The target is 50S ribosomal protein L14e from Peptoniphilus.

Target sequence: MEKTTRLTLGQIVKATRGRDEGKVFVIKEIVDDKMVKIVDGKTRKLEKPKLKKVSHLIISKEKIDLEEVTSDKNLRQRLKETEVFRG

Starting nanobody binder, numbered sequentially along the chain: EVQVVESGGGLVQPGGSLRLSCAASGFSSSFVIVMVAWYRQAPGNQHERVAIINMRGRIDYRDSVKGRFTISRDNAKNTGYLQMNSLKSEDTAVYYCATAYTSPSNPKEYLFYWGQGTQVTVSS

The predicted pose of the binder on its target:
């Protein structure tokens, strides 16, 4: 059966499993159809992105332009200002 | 509509060879293949990844097929391949191609497709 998935660098996501459950991240790298690497500038810093299964993420249509992110602090600020997953 | 279709499956004796192909249709000519993976599923089992060329072009194989299977791709034809040599009965499964393409208008966007599968049967 044919399946279609769209993934974009910088997408804002929410973890649904593990130690990161409930926390918000962005996709920094796409490894393959099942695995991405995520960052939030706090527990998952830009220099050490965390490998996660796509199936353990809620993926939003909203994104951050990672080329404009200058630091972990800047990324944390951008994530705090986002309305995605607010609550 | 974009479709990904596997071909090259069939019935073969142990020790034989098959070459699977994975081709897409329905794309404009400007889309480029950036990942190809082969999965297989035998009855009663979960899907397992057999081989992959990932987004960085790195190749990885499941241990049970290393040295016997070779994954490749032809970027000009947007086609992926799996050469399967020294086939064993435990290789019997439906083989699925998973591919990713980059969008020329949105180069940070990746579109992932699975094919419908092709049966490989290794039987004496």
């Amino acid at each position: 059966m044919e399946k279609t998935t769209r993934l974009t660098l910088g997408q804002i996501v929410k973890a649904t499993r593990g130690r990161d459950e409930g926390k918000v991240f962005v996709i920094k790298e796409i490894v393959d159809d099942k695995m991405v690497k995520i960052v939030d500038g706090k527990t998952r810093k830009l220099e050490k992105p965390k490998l996660k299964k796509v199936s353990h993420l809620i993926i939003s249509k909203e994104k951050i332009d990672l080329e404009e992110v200058t630091s972990d602090k800047n990324l944390r600020q951008r994530l705090k200002e986002t309305e995605v997953f607010r609550g | 509509e974009v479709q990904v279709v596997e071909s090259g499956g069939g019935l073969v004796q142990p020790g034989g060879s098959l070459r699977l192909s994975c081709a897409a249709s329905g794309f404009s000519s400007s889309f480029v293949i950036v990942m190809v993976a082969w999965y297989r599923q035998a009855p009663g089992n979960q899907h397992e990844r057999v081989a992959i060329i990932n987004m960085r072009g790195r190749i990885d194989y499941r241990d049970s097929v290393k040295g016997r299977f070779t994954i490749s791709r032809d970027n000009a034809k947007n086609t992926g391949y799996l050469q399967m040599n020294s086939l064993k009965s435990e290789d019997t499964a439906v083989y699925y191609c998973a591919t990713a393409y980059t969008s020329p208008s949105n180069p940070k966007e990746y579109l992932f497709y699975w094919g419908q599968g092709t049966q490989v049967t290794v039987s004496s």

All structures and binding changes here are computed predictions, not laboratory measurements.

Problem: What happens when the binder takes E to D at position 109 and F to N at position 112, both in CDR3?

Solution: The predicted effect is negative, and the starting design stays the parent. Its E109 forms a salt bridge with target R6, while its F112 lies against target T5, L7, I30, D32 and D33. The mutant cannot be placed reliably, but shorter side chains plausibly weaken both interactions.

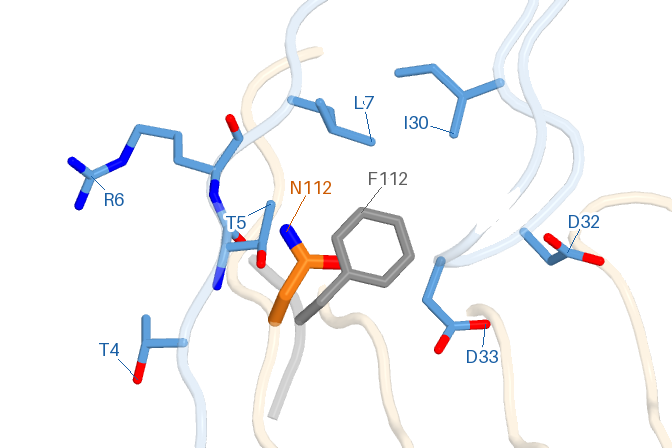
F to N at position 112, overlaid on the parent's pose near target L7 and I30, with the old side chain gray, the new orange and target residues blue. The close-ups each come from a single predicted structure, whose polar contacts are dashed; the description keeps to bonds found in a majority of the models.

Problem: What about N to Q at position 54 (CDR2) with Y to V at position 113 (CDR3)?

Solution: A strongly positive predicted effect makes this the new parent. Binder N54 only grazes target V31, whereas the longer glutamine hydrogen-bonds to target D32. Valine keeps tyrosine's contact with target T4, and binder R49 gains a salt bridge to target D33. Better engagement of these aspartates may explain the gain, though neither mutation is tested alone.

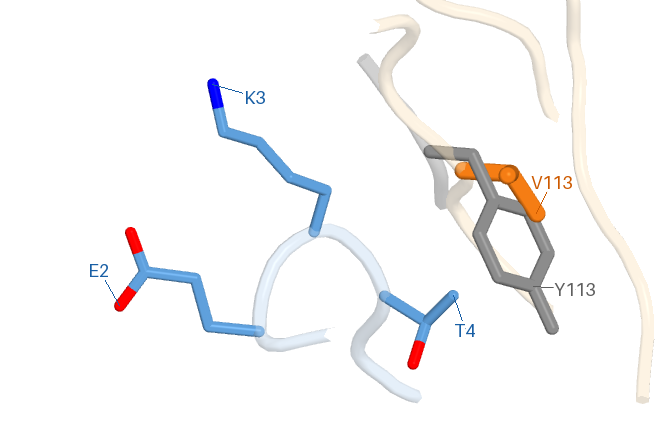
Y to V at position 113, beside target E2, K3 and T4.

Problem: How do M to R at position 35 (CDR1) and V to Q at position 113 fare?

Solution: Their predicted effect is negative. Glutamine adds a hydrogen bond to target T4, and arginine trades methionine's packing on target D32 and D33 for a salt bridge to D32. However, in the binder's framework, R49 loses that same partner and Y39 loses target D33 and K34. The arginine may disrupt an established network.

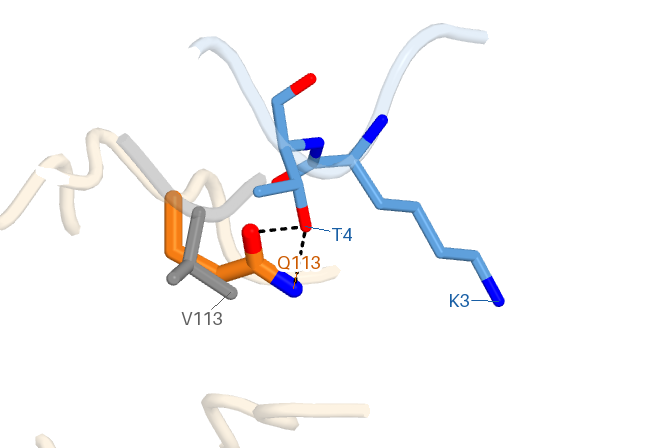
V to Q at position 113, beside target K3 and T4.

Problem: What follows from S to D at position 30 and V to I at position 32, both in CDR1?

Solution: The predicted effect is positive, and both carry forward. Neither position touches the target consistently before or after, so contacts do not explain the gain.

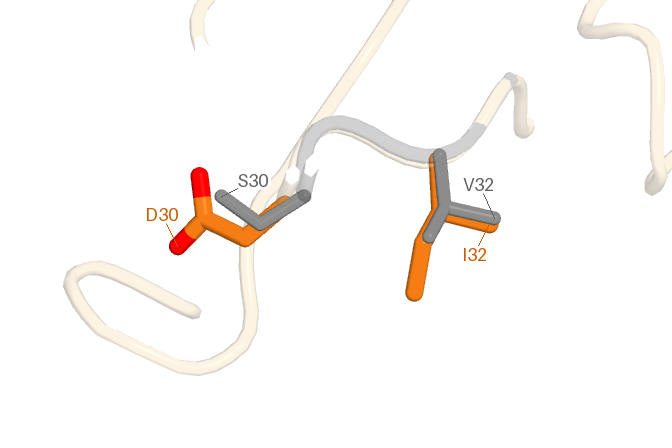
S to D at position 30 and V to I at position 32, with no target residue close enough to draw.

Problem: What comes of R to H at position 56 (CDR2) and V to H at position 113?

Solution: The prediction is strongly negative, with no dependable bound structure. In the parent, R56 pairs with target E29 and V113 rests on target T4. Histidine, shorter than arginine and mostly neutral, probably cannot maintain the salt bridge.

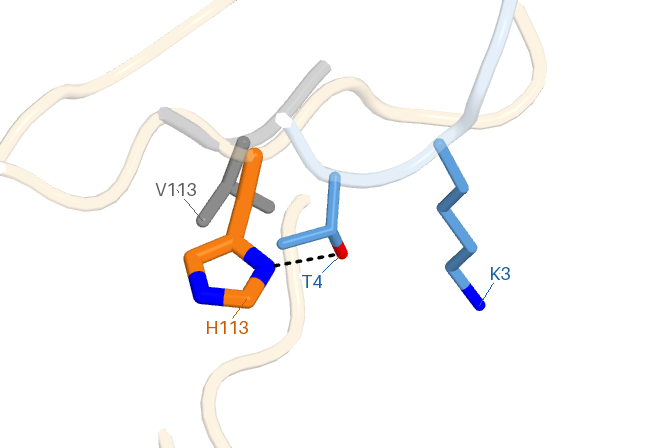
V to H at position 113, near target K3 and T4.

Problem: What if the mutant combines M to V at position 55, T to R at position 102 and V to Y at position 113?

Solution: The predicted effect is positive, giving a new parent. In CDR2, valine preserves methionine's packing on target I30 and V31 and its backbone hydrogen bond to V31. Its branched shape may suit this strand pairing. In CDR3, position 102 still has no lasting contact, and the restored tyrosine meets target T4. Binder Q54 and K108 gain packing on target V31 and L9 respectively, while bonds to target E67 and K3 disappear. No single mutation can take the credit.

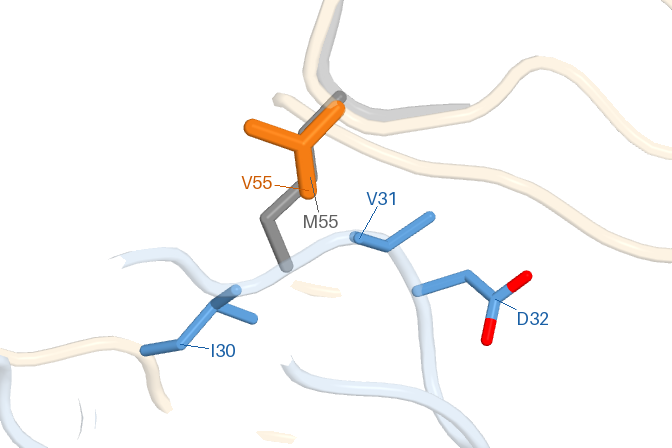
M to V at position 55, beside target I30, V31 and D32.

Problem: How does the binder respond to D to S at position 30 and K to V at position 108 (CDR3)?

Solution: With a positive predicted effect, this mutant becomes the parent. Valine gives up lysine's salt bridge to target D65, but keeps the backbone hydrogen bond to target L9 and packs against both T8 and L9. Binder F112 adds contacts with target T4 and R6, and binder R49 gains a bridge to target D33. Since the restored serine makes no steady contact, valine's compact packing is the likelier cause.

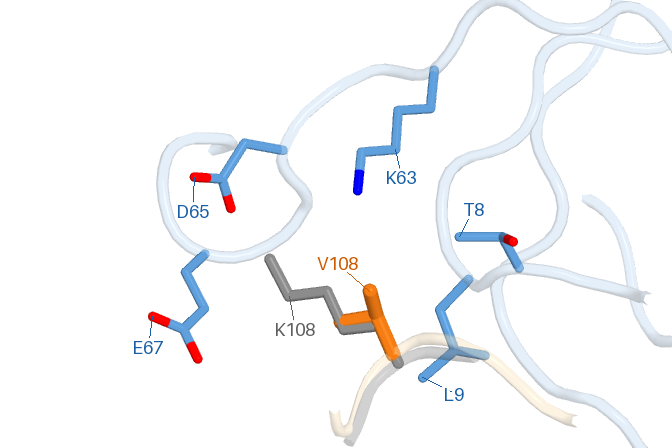
K to V at position 108, with target T8, L9, D65 and E67.

Problem: What about V to P at position 108 with Y to M at position 110 (CDR3)?

Solution: The predicted effect is strongly negative. Proline, which has no backbone NH, loses the hydrogen bond to target L9 and only brushes T8. Methionine retains the backbone bond to target L7 and contact with I30, but lacks tyrosine's packing on L9. Both changes probably loosen CDR3 along this strand.

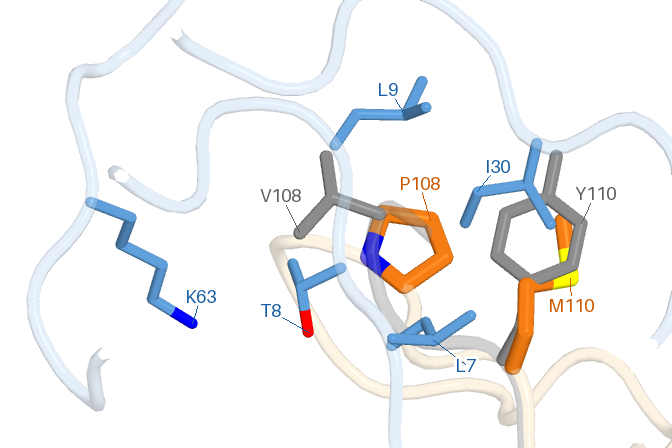
V to P at position 108 and Y to M at position 110, near target L7, T8, L9 and I30.

Problem: What do V to E at position 108 and Y to R at position 110 do?

Solution: They have a large negative predicted effect, and the mutant's placement is uncertain. The parent's residues cover target T8, L9 and I30, a largely nonpolar surface that probably suits charges poorly.

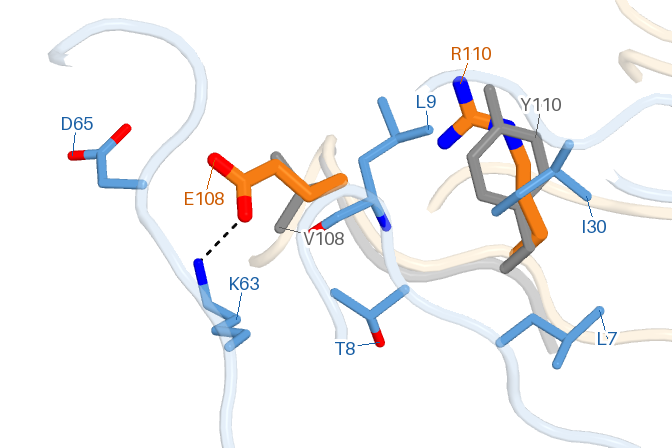
V to E at position 108 and Y to R at position 110, near target T8, L9 and I30.

Problem: How do Q to N at position 54, V to P at position 55 and V to K at position 108 fare together?

Solution: The prediction is strongly negative. Asparagine scarcely reaches target V31 and D32, and proline loses both the backbone bond to target V31 and the packing on I30. Lysine regains the bridge to target D65, but binder Y110 loses target L9. The recovered charge pair apparently cannot offset these losses.

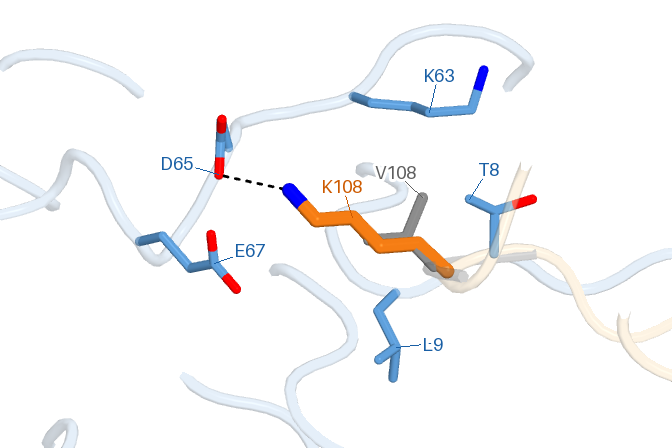
V to K at position 108, with target T8, L9 and D65.

Problem: What results from M to R at position 35 and V to W at position 108?

Solution: The predicted effect is strongly negative, and no reliable complex emerges. Arginine may again compete with binder R49 for target D32, while tryptophan may be too bulky for valine's place against target T8 and L9.

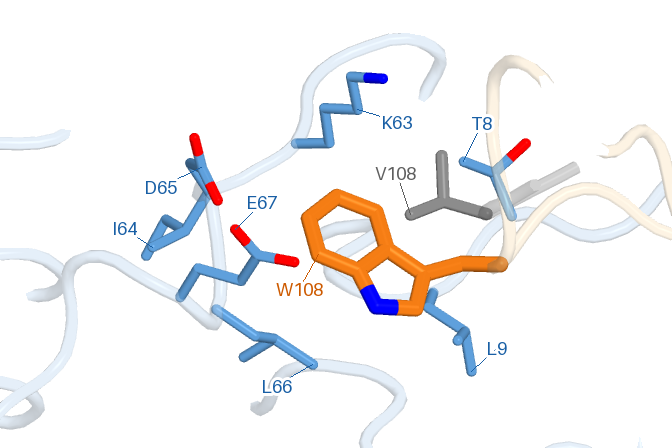
V to W at position 108, overlaid on the parent's pose near target T8, L9 and D65.

Problem: What if the mutant carries R to K at position 56, E to D at position 109 and L to T at position 111 (CDR3)?

Solution: This combination has a negative predicted effect. Lysine preserves the salt bridge to target E29. Aspartate hydrogen-bonds to target T8 but no longer bridges to R6, and threonine gives up most of leucine's contact with that arginine. A looser hold on target R6 is a plausible cause.

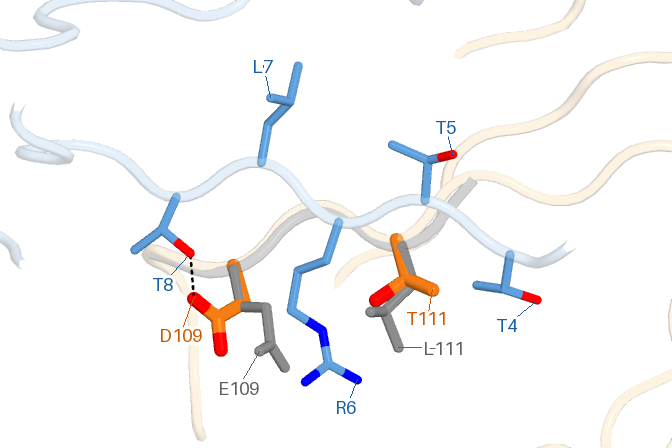
E to D at position 109 and L to T at position 111, along target T4 through T8.

Problem: What follows from E to L at position 109 and Y to W at position 110?

Solution: The predicted effect is large and negative. Leucine still touches target R6 but cannot pair with its charge. Tryptophan keeps the contacts with target L7 and I30 yet loses L9, suggesting that a larger ring need not cover this patch better.

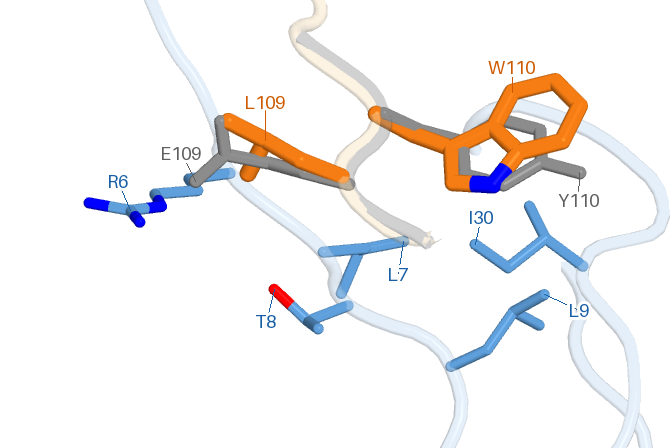
E to L at position 109 and Y to W at position 110, near target R6, L7, L9 and I30.

Problem: What about Y to R at position 110 with F to M at position 112?

Solution: The prediction is strongly negative, leaving the binding geometry unresolved. The mutant removes two aromatic rings that cover target L7, L9 and I30 in the parent, and flexible chains, one of them charged, probably replace them poorly.

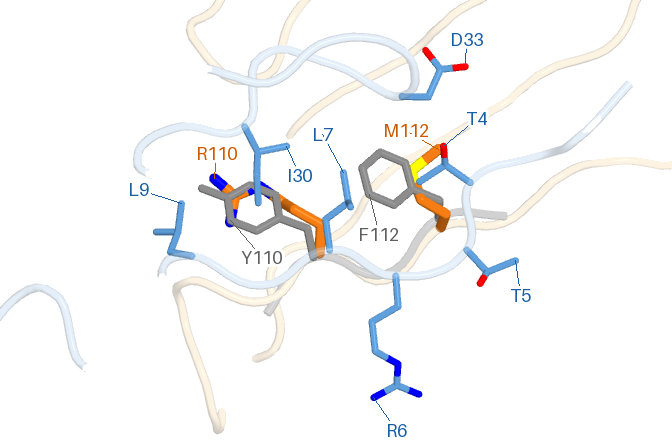
Y to R at position 110 and F to M at position 112, overlaid on the parent's pose near target L7, L9 and I30.

Problem: How do E to D at position 109 and F to A at position 112 fare?

Solution: Their predicted effect is strongly negative, with no trustworthy pose. Alanine presumably leaves a gap where phenylalanine meets target T4 through L7, D32 and D33, and aspartate may be too short to bridge to target R6.

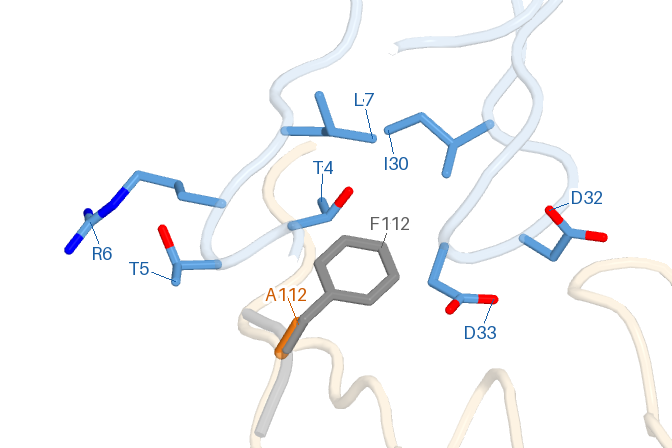
F to A at position 112, overlaid on the parent's pose near target T5, L7 and D33.

Problem: What comes of Q to R at position 54 and E to H at position 109?

Solution: The predicted effect is negative. Arginine exchanges packing on target V31 for a salt bridge to D32, while binder R49 loses its bridge to target D33. Histidine hydrogen-bonds to target T8 instead of pairing with R6. The new bonds seem not to repay the lost ones.

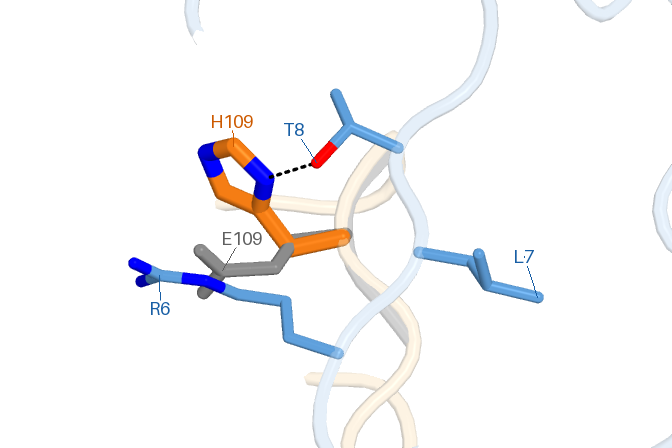
E to H at position 109, beside target R6, L7 and T8.

The best design overall is the seventh mutant: EVQVVESGGGLVQPGGSLRLSCAASGFSSSFIIVMVAWYRQAPGNQHERVAIIQVRGRIDYRDSVKGRFTISRDNAKNTGYLQMNSLKSEDTAVYYCATAYRSPSNPVEYLFYWGQGTQVTVSS

It is predicted to bind far better than the start, with a confidently modelled interface. It carries V to I at position 32, N to Q at position 54, M to V at position 55, T to R at position 102 and K to V at position 108.

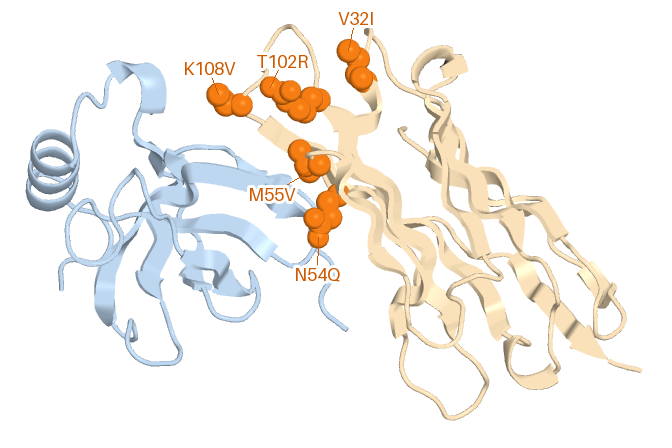
The final complex, with the target pale blue, the binder pale orange and side chains that differ from the start as orange spheres.

Against this target, the predictions favor a CDR3 whose backbone pairs with target T5, L7 and L9. Along it, they favor compact, nonpolar V108, the aromatic rings of Y110 and F112, and E109 and L111 to hold target R6 by charge and packing. In CDR2, they favor neutral Q54, strand-friendly V55 against target I30 and V31, and a positive charge at position 56 facing target E29. Binder M35, Y39 and R49 complete the interface around target D32 and D33.

Because mutations come in groups, individual preferences remain inferences. The predictions disfavor proline where backbones pair, replacing either aromatic ring, shortening or neutralizing binder E109, and adding arginines near the target aspartates that binder R49 already engages.